A tryptophan lies on the helical face of this target, a HEAT repeat protein from Actinomycetes, with more tryptophans and a scattering of arginines around it. Facing it is a 74-residue minibinder built from three helices.

The target sequence: MGSSDRPLPRTLVDRACARWGRPAVVDGCRRLLLGESPDRAGLVDLVRMLGAPLADHELARDPESYWFRTWAARGLLWSWHDDALPELRTALTDDHWRVREMAAKVAARHRLDDLLEPLDALRVDPNARVRAAAARAVDRIVAADP

The starting binder: DIDDADDYIKILRQAIKTGDFDPKKALMEIYFEIGDLQEEKKELGPGDPEKKKEADERIKILKNLFDFVEKKKK

All structures and effects described here come from computation, and none has been measured in an experiment. Each mutant is compared with the parent sequence, the best design up to that point. Mutations are always in the binder, and the residues they contact are the target's.

## Positions 24 and 63

What happens with K24->R and K63->P? K24 rests against target H57, and K63, in the third helix, against S3 and S4. Predicted binding is greatly reduced. R24 still meets H57, but P63 has no lasting contact, and the binder's D1 and Y8 lose polar links to R136 and R98. Proline lacks a backbone NH and may disturb the helix, though the pair is not separated here.

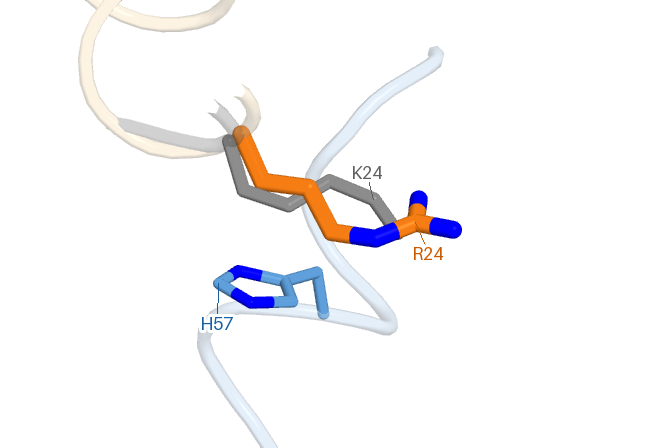
K24->R beside target H57, with the old side chain in gray, the new one in orange and the target in blue. In every panel, a dashed line is a polar contact in that particular model; the text follows the consensus of the predictions, so the two can differ.

## Positions 36 and 63

How do D36->E and K63->E fare? D36 forms salt bridges with target R74 and K105, while K63 lies against S3 and S4. Predicted binding is improved, and this mutant becomes the parent sequence. E36 keeps the same bridges, and E63 only grazes the target's first residues. Longer reach at 36 could help, as could an acid near the target's arginine-bearing N-terminal stretch.

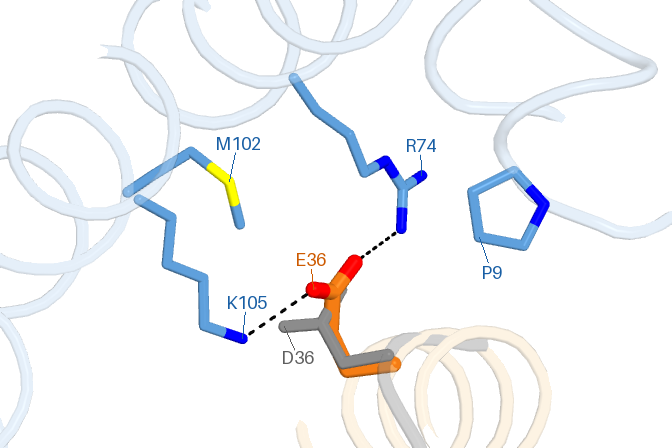
D36->E with target P9, R74, M102 and K105.

## Positions 8 and 39

What about Y8->F with E39->Q? Y8 touches target W97 and hydrogen-bonds to R98. E39 lies against L8, P9 and W78 and hydrogen-bonds to the R10 backbone. The pair is computed to be favorable, and both mutations are carried forward. F8 makes only glancing contact, while Q39 keeps the backbone bond and nestles against P9, R10 and W78. A neutral amide may be easier to bury there than a charge, although either mutation could be responsible.

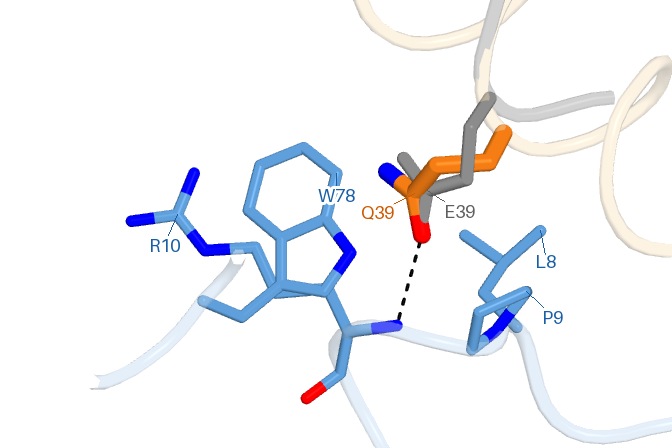
E39->Q with target L8, P9, R10 and W78.

## Positions 32 and 38

What do F32->L and Q38->M do? F32 sits among target W67, T70, W71, R74, R98 and M102, whereas Q38 just brushes S3, R6 and L8. Predicted binding is sharply reduced. M38 settles against those same neighbors, but L32 reaches only W67 and R98. Leucine probably leaves empty much of the space that the flat ring fills.

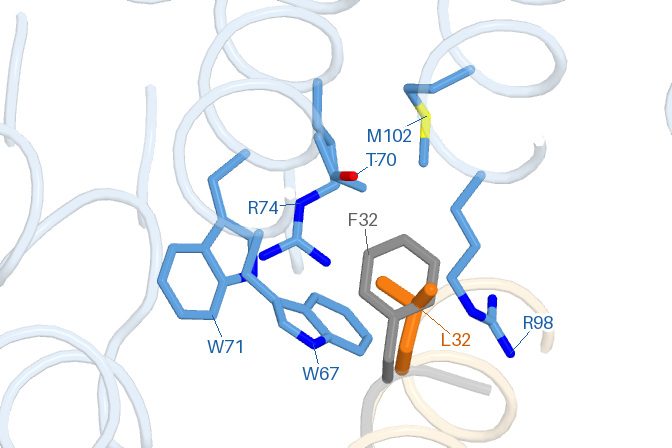
F32->L with target W67, T70, W71, R74, R98 and M102.

## Positions 28 and 66

How does the binder respond to M28->F and F66->L? M28 lies among target L54, E58, W67 and W71, and F66 touches the target's M1. The mutant is computed to be unfavorable. F28 keeps methionine's partners and adds H57, while L66 loses M1, as does the binder's Y31. A rigid ring may fit less well than flexible methionine, or the loss at M1 may be the cost.

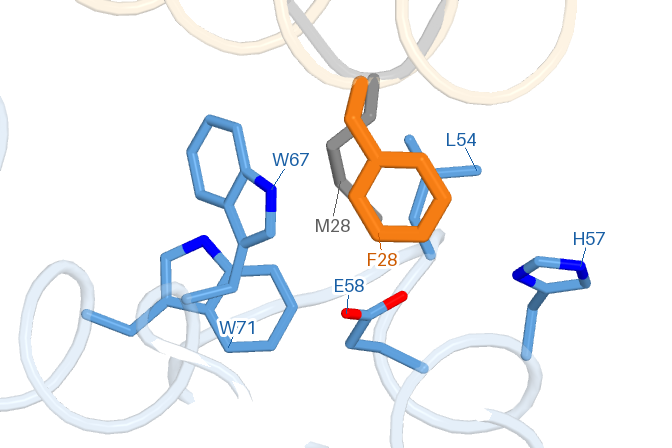
M28->F with target L54, H57, E58, W67 and W71.

## Positions 29 and 32

What follows from E29->K and F32->A? E29 bridges to target R98, hydrogen-bonds to Y66 and touches W67, and F32 occupies the pocket beside W67. Predicted binding is greatly reduced. The binder can no longer be placed reliably, so its contacts cannot be read. Removing the ring and putting a positive charge near R98 are both plausible causes.

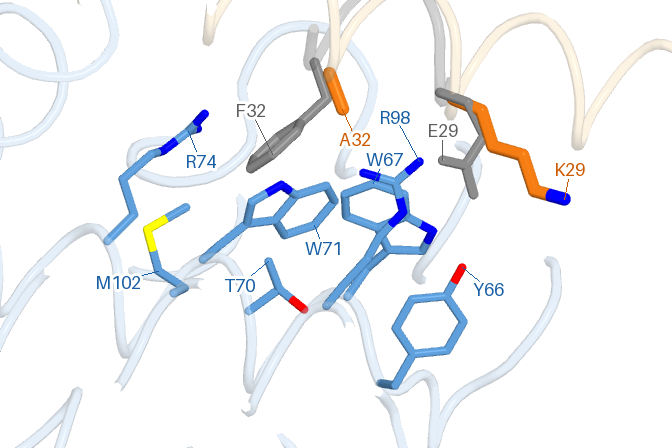
F32->A and E29->K with target Y66, W67, T70, W71, R74, R98 and M102.

## Positions 4 and 39

What is the effect of D4->A and Q39->N? D4 bridges to target R136, touches R129 and sits near the like-charged E101. Q39 contacts P9, R10 and W78. The combination is computed to be strongly unfavorable. A4 retains only R129, and N39 loses R10, including the backbone hydrogen bond. Asparagine is a carbon shorter and probably cannot reach, though the lost salt bridge may also matter.

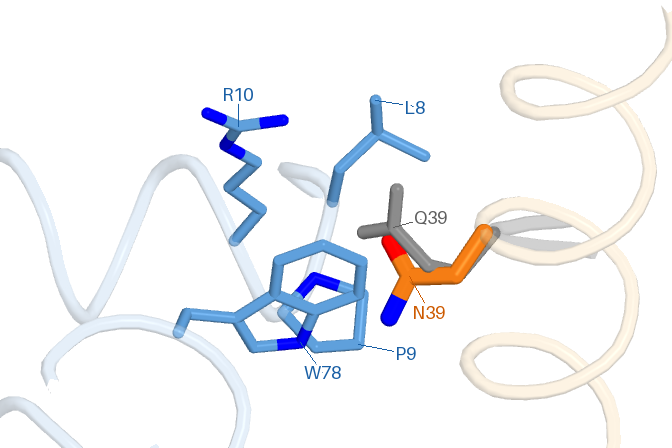
Q39->N with target L8, P9, R10 and W78.

## Positions 39 and 67

And if Q39->N is paired with D67->N? Q39 bonds to the target's R10 backbone, while D67 hardly reaches its M1. Predicted binding is reduced by a wide margin. N67 gains a hydrogen bond to the M1 backbone, but N39 again lets go of R10. The same loss alongside different mutations points to side-chain length at 39.

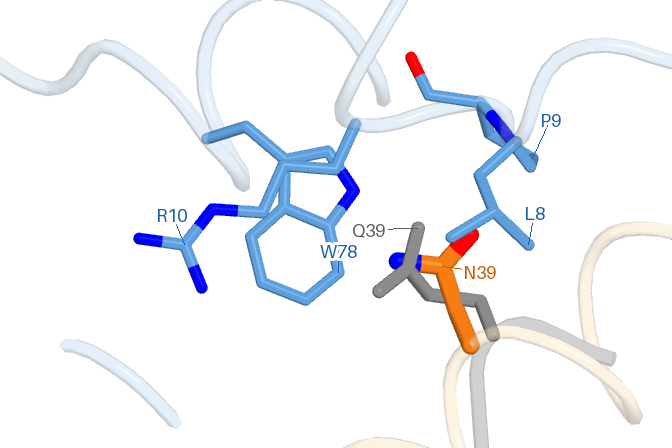
Q39->N, here from the mutant with D67->N, beside target L8, P9, R10 and W78.

## Positions 24 and 29

Where do K24->R and E29->D lead? In the current parent sequence K24 has no persistent partner, while E29 contacts target Y66, W67 and R98. Predicted binding is improved, making this the new parent sequence. D29 keeps just the R98 salt bridge. R24 lies along H57 and R61 and bridges to E58, which may outweigh the like charge of R61. The two mutations share the credit, but the result suggests that proline was the trouble in the earlier K24->R mutant.

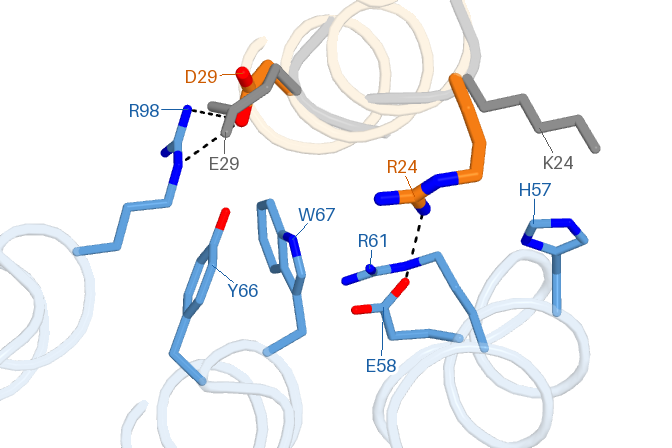
E29->D and K24->R with target H57, E58, R61, Y66, W67 and R98.

## Positions 28 and 43

How do M28->K and E43->W compare? M28 contacts target L54, E58, W67 and W71, and E43 touches W78 and bridges to R109. This pair is computed to be unfavorable. K28 leaves the tryptophans and pairs with E58, close to the positive R61, while the binder's R24 loses both E58 and R61. W43 touches W78 and R109 but cannot form a salt bridge. Each mutation seems to put the wrong chemistry on its patch.

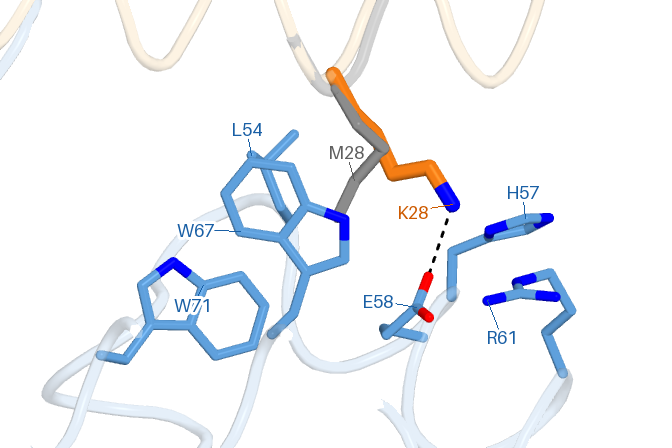
M28->K with target L54, H57, E58, R61, W67 and W71.

## Positions 28 and 43, shorter side chains

What comes of M28->N and E43->D? M28 reaches the target's W67 and W71, and E43 its W78 and R109. Predicted binding is reduced. N28 touches only L54, D43 loses the R109 bridge, and the binder's R24 again parts from E58. Both replacements look too short for their partners.

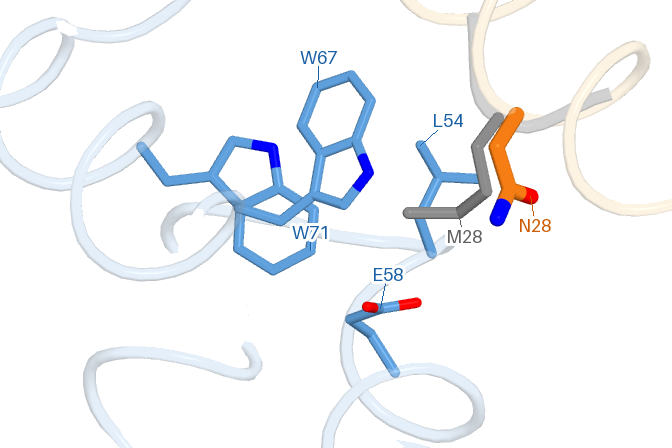
M28->N with target L54, E58, W67 and W71.

## Positions 25 and 28

What about K25->E with M28->P? K25 skims target Y66, and M28 spans the patch from L54 to W71. The result is computed to be unfavorable. E25 finds no partner, P28 keeps only L54 and W67, and the binder's R24 loses its bridge to E58. Proline probably covers too little of the patch and may strain the second helix.

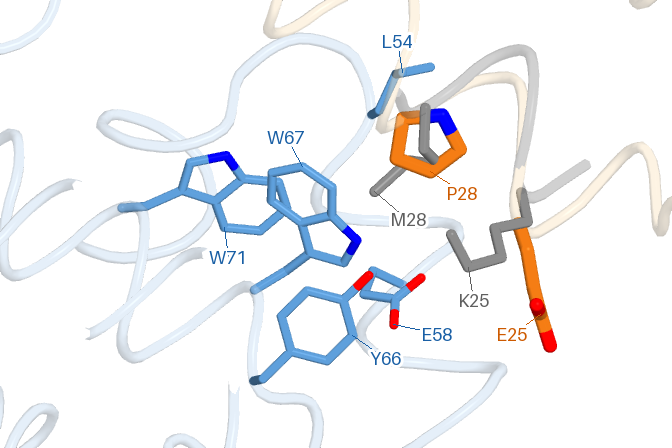
M28->P and K25->E with target L54, E58, Y66, W67 and W71.

## Positions 29 and 63

How does the interface take D29->Y and E63->T? D29 bridges to target R98. In this parent sequence E63 touches G2 and S3, hydrogen-bonds to the S3 backbone and bridges to R6. Predicted binding is heavily reduced. Y29 leans on W67 instead, and T63 has no stable contact. Removing both acids leaves their arginines without these partners, a likely reason for the drop.

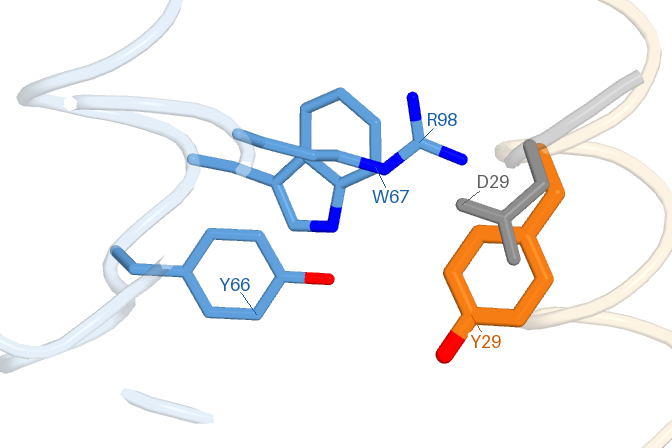
D29->Y with target Y66, W67 and R98.

## Positions 38 and 67

What do Q38->M and D67->K change? Q38 touches target S3 and hydrogen-bonds to its backbone, while D67 is only just within reach of M1. Predicted binding is essentially unchanged, and the parent sequence stays. M38 trades the hydrogen bond for contact with S3, R6 and L8, and K67 has no regular partner. Since methionine seems tolerated here, F32->L probably caused the earlier loss with Q38->M.

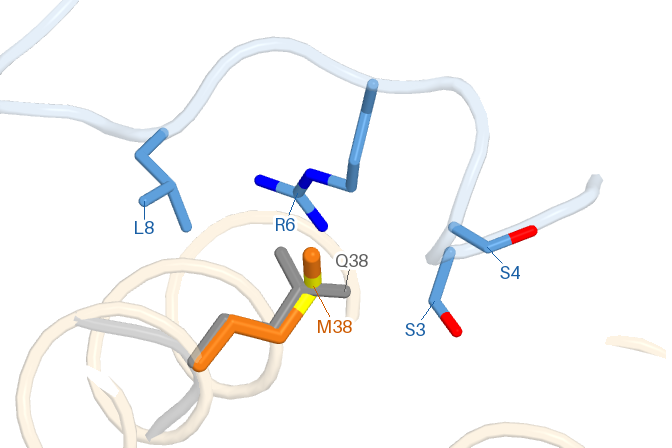
Q38->M with target S3, S4, R6 and L8.

## Positions 29 and 67

What happens with D29->M and D67->F? D29 pairs with target R98, and D67 sits at the fringe near M1. Predicted binding is reduced. M29 lies against W67 and R98, F67 stays clear of the target, and the binder's R24 loses its E58 bridge. Nonpolar contact at 29 appears to be a poor substitute for charge pairing.

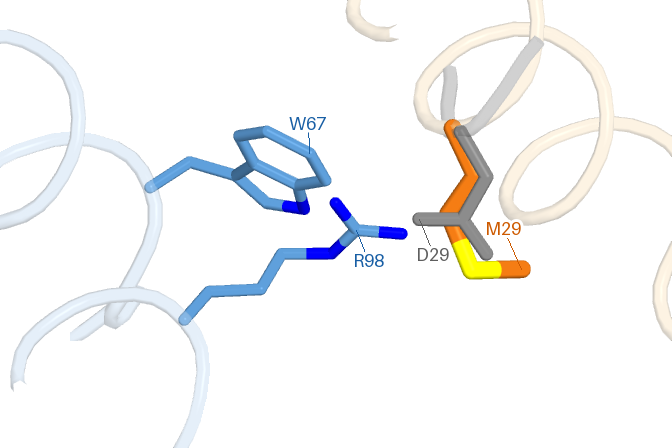
D29->M with target W67 and R98.

## Positions 31 and 36

How do Y31->L and E36->D fare together? Y31 rests on target R6, P53 and L54, and E36 bridges to R74 and K105. They are computed to be unfavorable. Both new residues keep the same partners, although the binder's I34 loses R6. The contacts offer no clear explanation, but smaller side chains may fit less snugly.

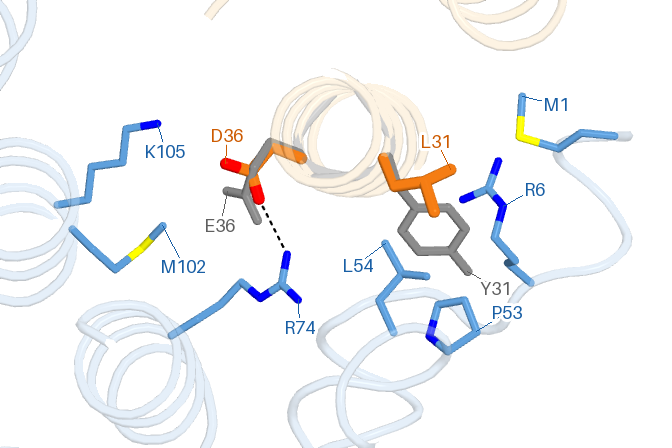
Y31->L and E36->D with target M1, R6, P53, L54, R74, M102 and K105.

## Positions 1 and 2

What is the effect of D1->M and I2->V? D1 forms a salt bridge with target R136, and I2 has no consistent contact. Predicted binding is about the same, so neither mutation is kept. Neither new residue engages the target, suggesting that this bridge from the binder's tip contributes little.

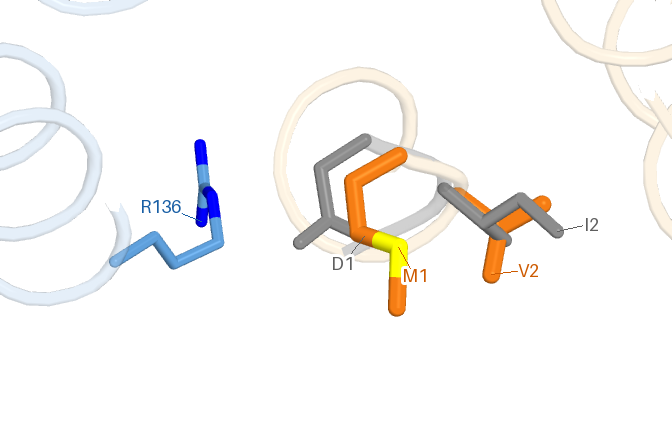
D1->M and I2->V with target R136.

## Positions 31 and 66

What do Y31->W and F66->Y bring? Y31 lies against target R6, P53 and L54, while F66 grazes R6. Predicted binding is effectively unchanged, and the parent sequence stands. W31 keeps tyrosine's partners, and both new rings reach the target's M1. That chain end may be too mobile for extra contact to count.

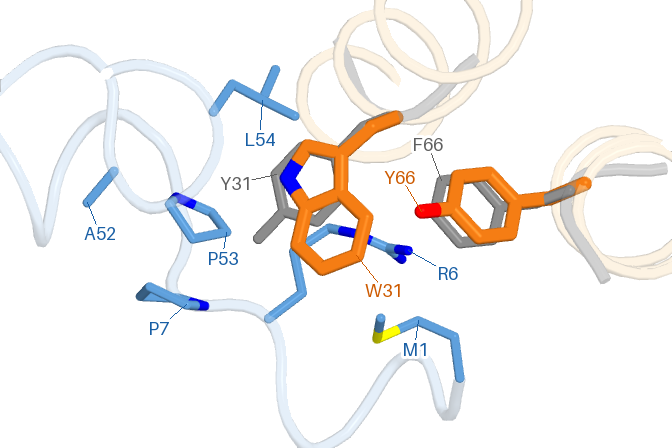
Y31->W and F66->Y with target M1, R6, P7, A52, P53 and L54.

## What this target wants

The best design carries Y8->F, K24->R, E29->D, D36->E, E39->Q and K63->E. Its predicted binding is greatly improved over the start, and its interface is modelled with confidence.

Its sequence: DIDDADDFIKILRQAIKTGDFDPRKALMDIYFEIGELQQEKKELGPGDPEKKKEADERIKILENLFDFVEKKKK

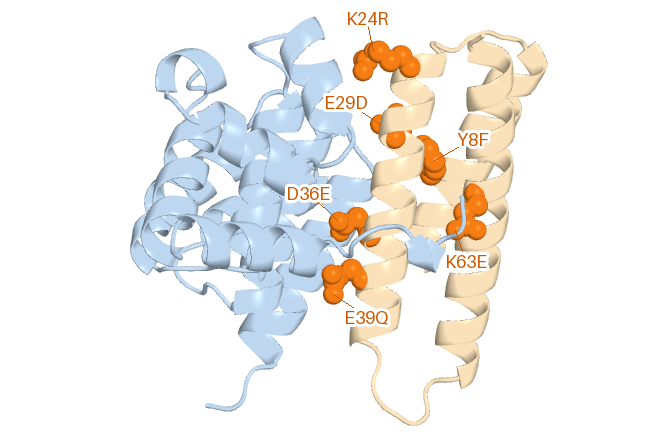
The final complex, with the target in pale blue, the binder in pale orange and the side chains that differ from the start as orange spheres.

Mutations came in pairs, so preferences at single positions are inferences. The predictions favor a nonpolar core on the binder's second helix: phenylalanine at 32 against target W67, T70, R74 and M102, methionine at 28 against L54, W67 and W71, and an aromatic ring at 31 beside R6 and P53. At 39 they favor glutamine, long enough to reach the target's R10 backbone.

Around that core, they favor acids facing the target's basic residues: D29 and E33 at R98, E36 at R74 and K105, E43 at R109, and E63 at R6. Binder R24 supplies the opposite pairing, with target E58. Positions 1, 2, 38 and 67 look more forgiving.

The changes that accompany reduced predicted binding, and are best avoided, are shrinking 32 or 39, replacing methionine at 28, removing the acid at 29, losing the salt bridge at 43, and placing proline in the helices.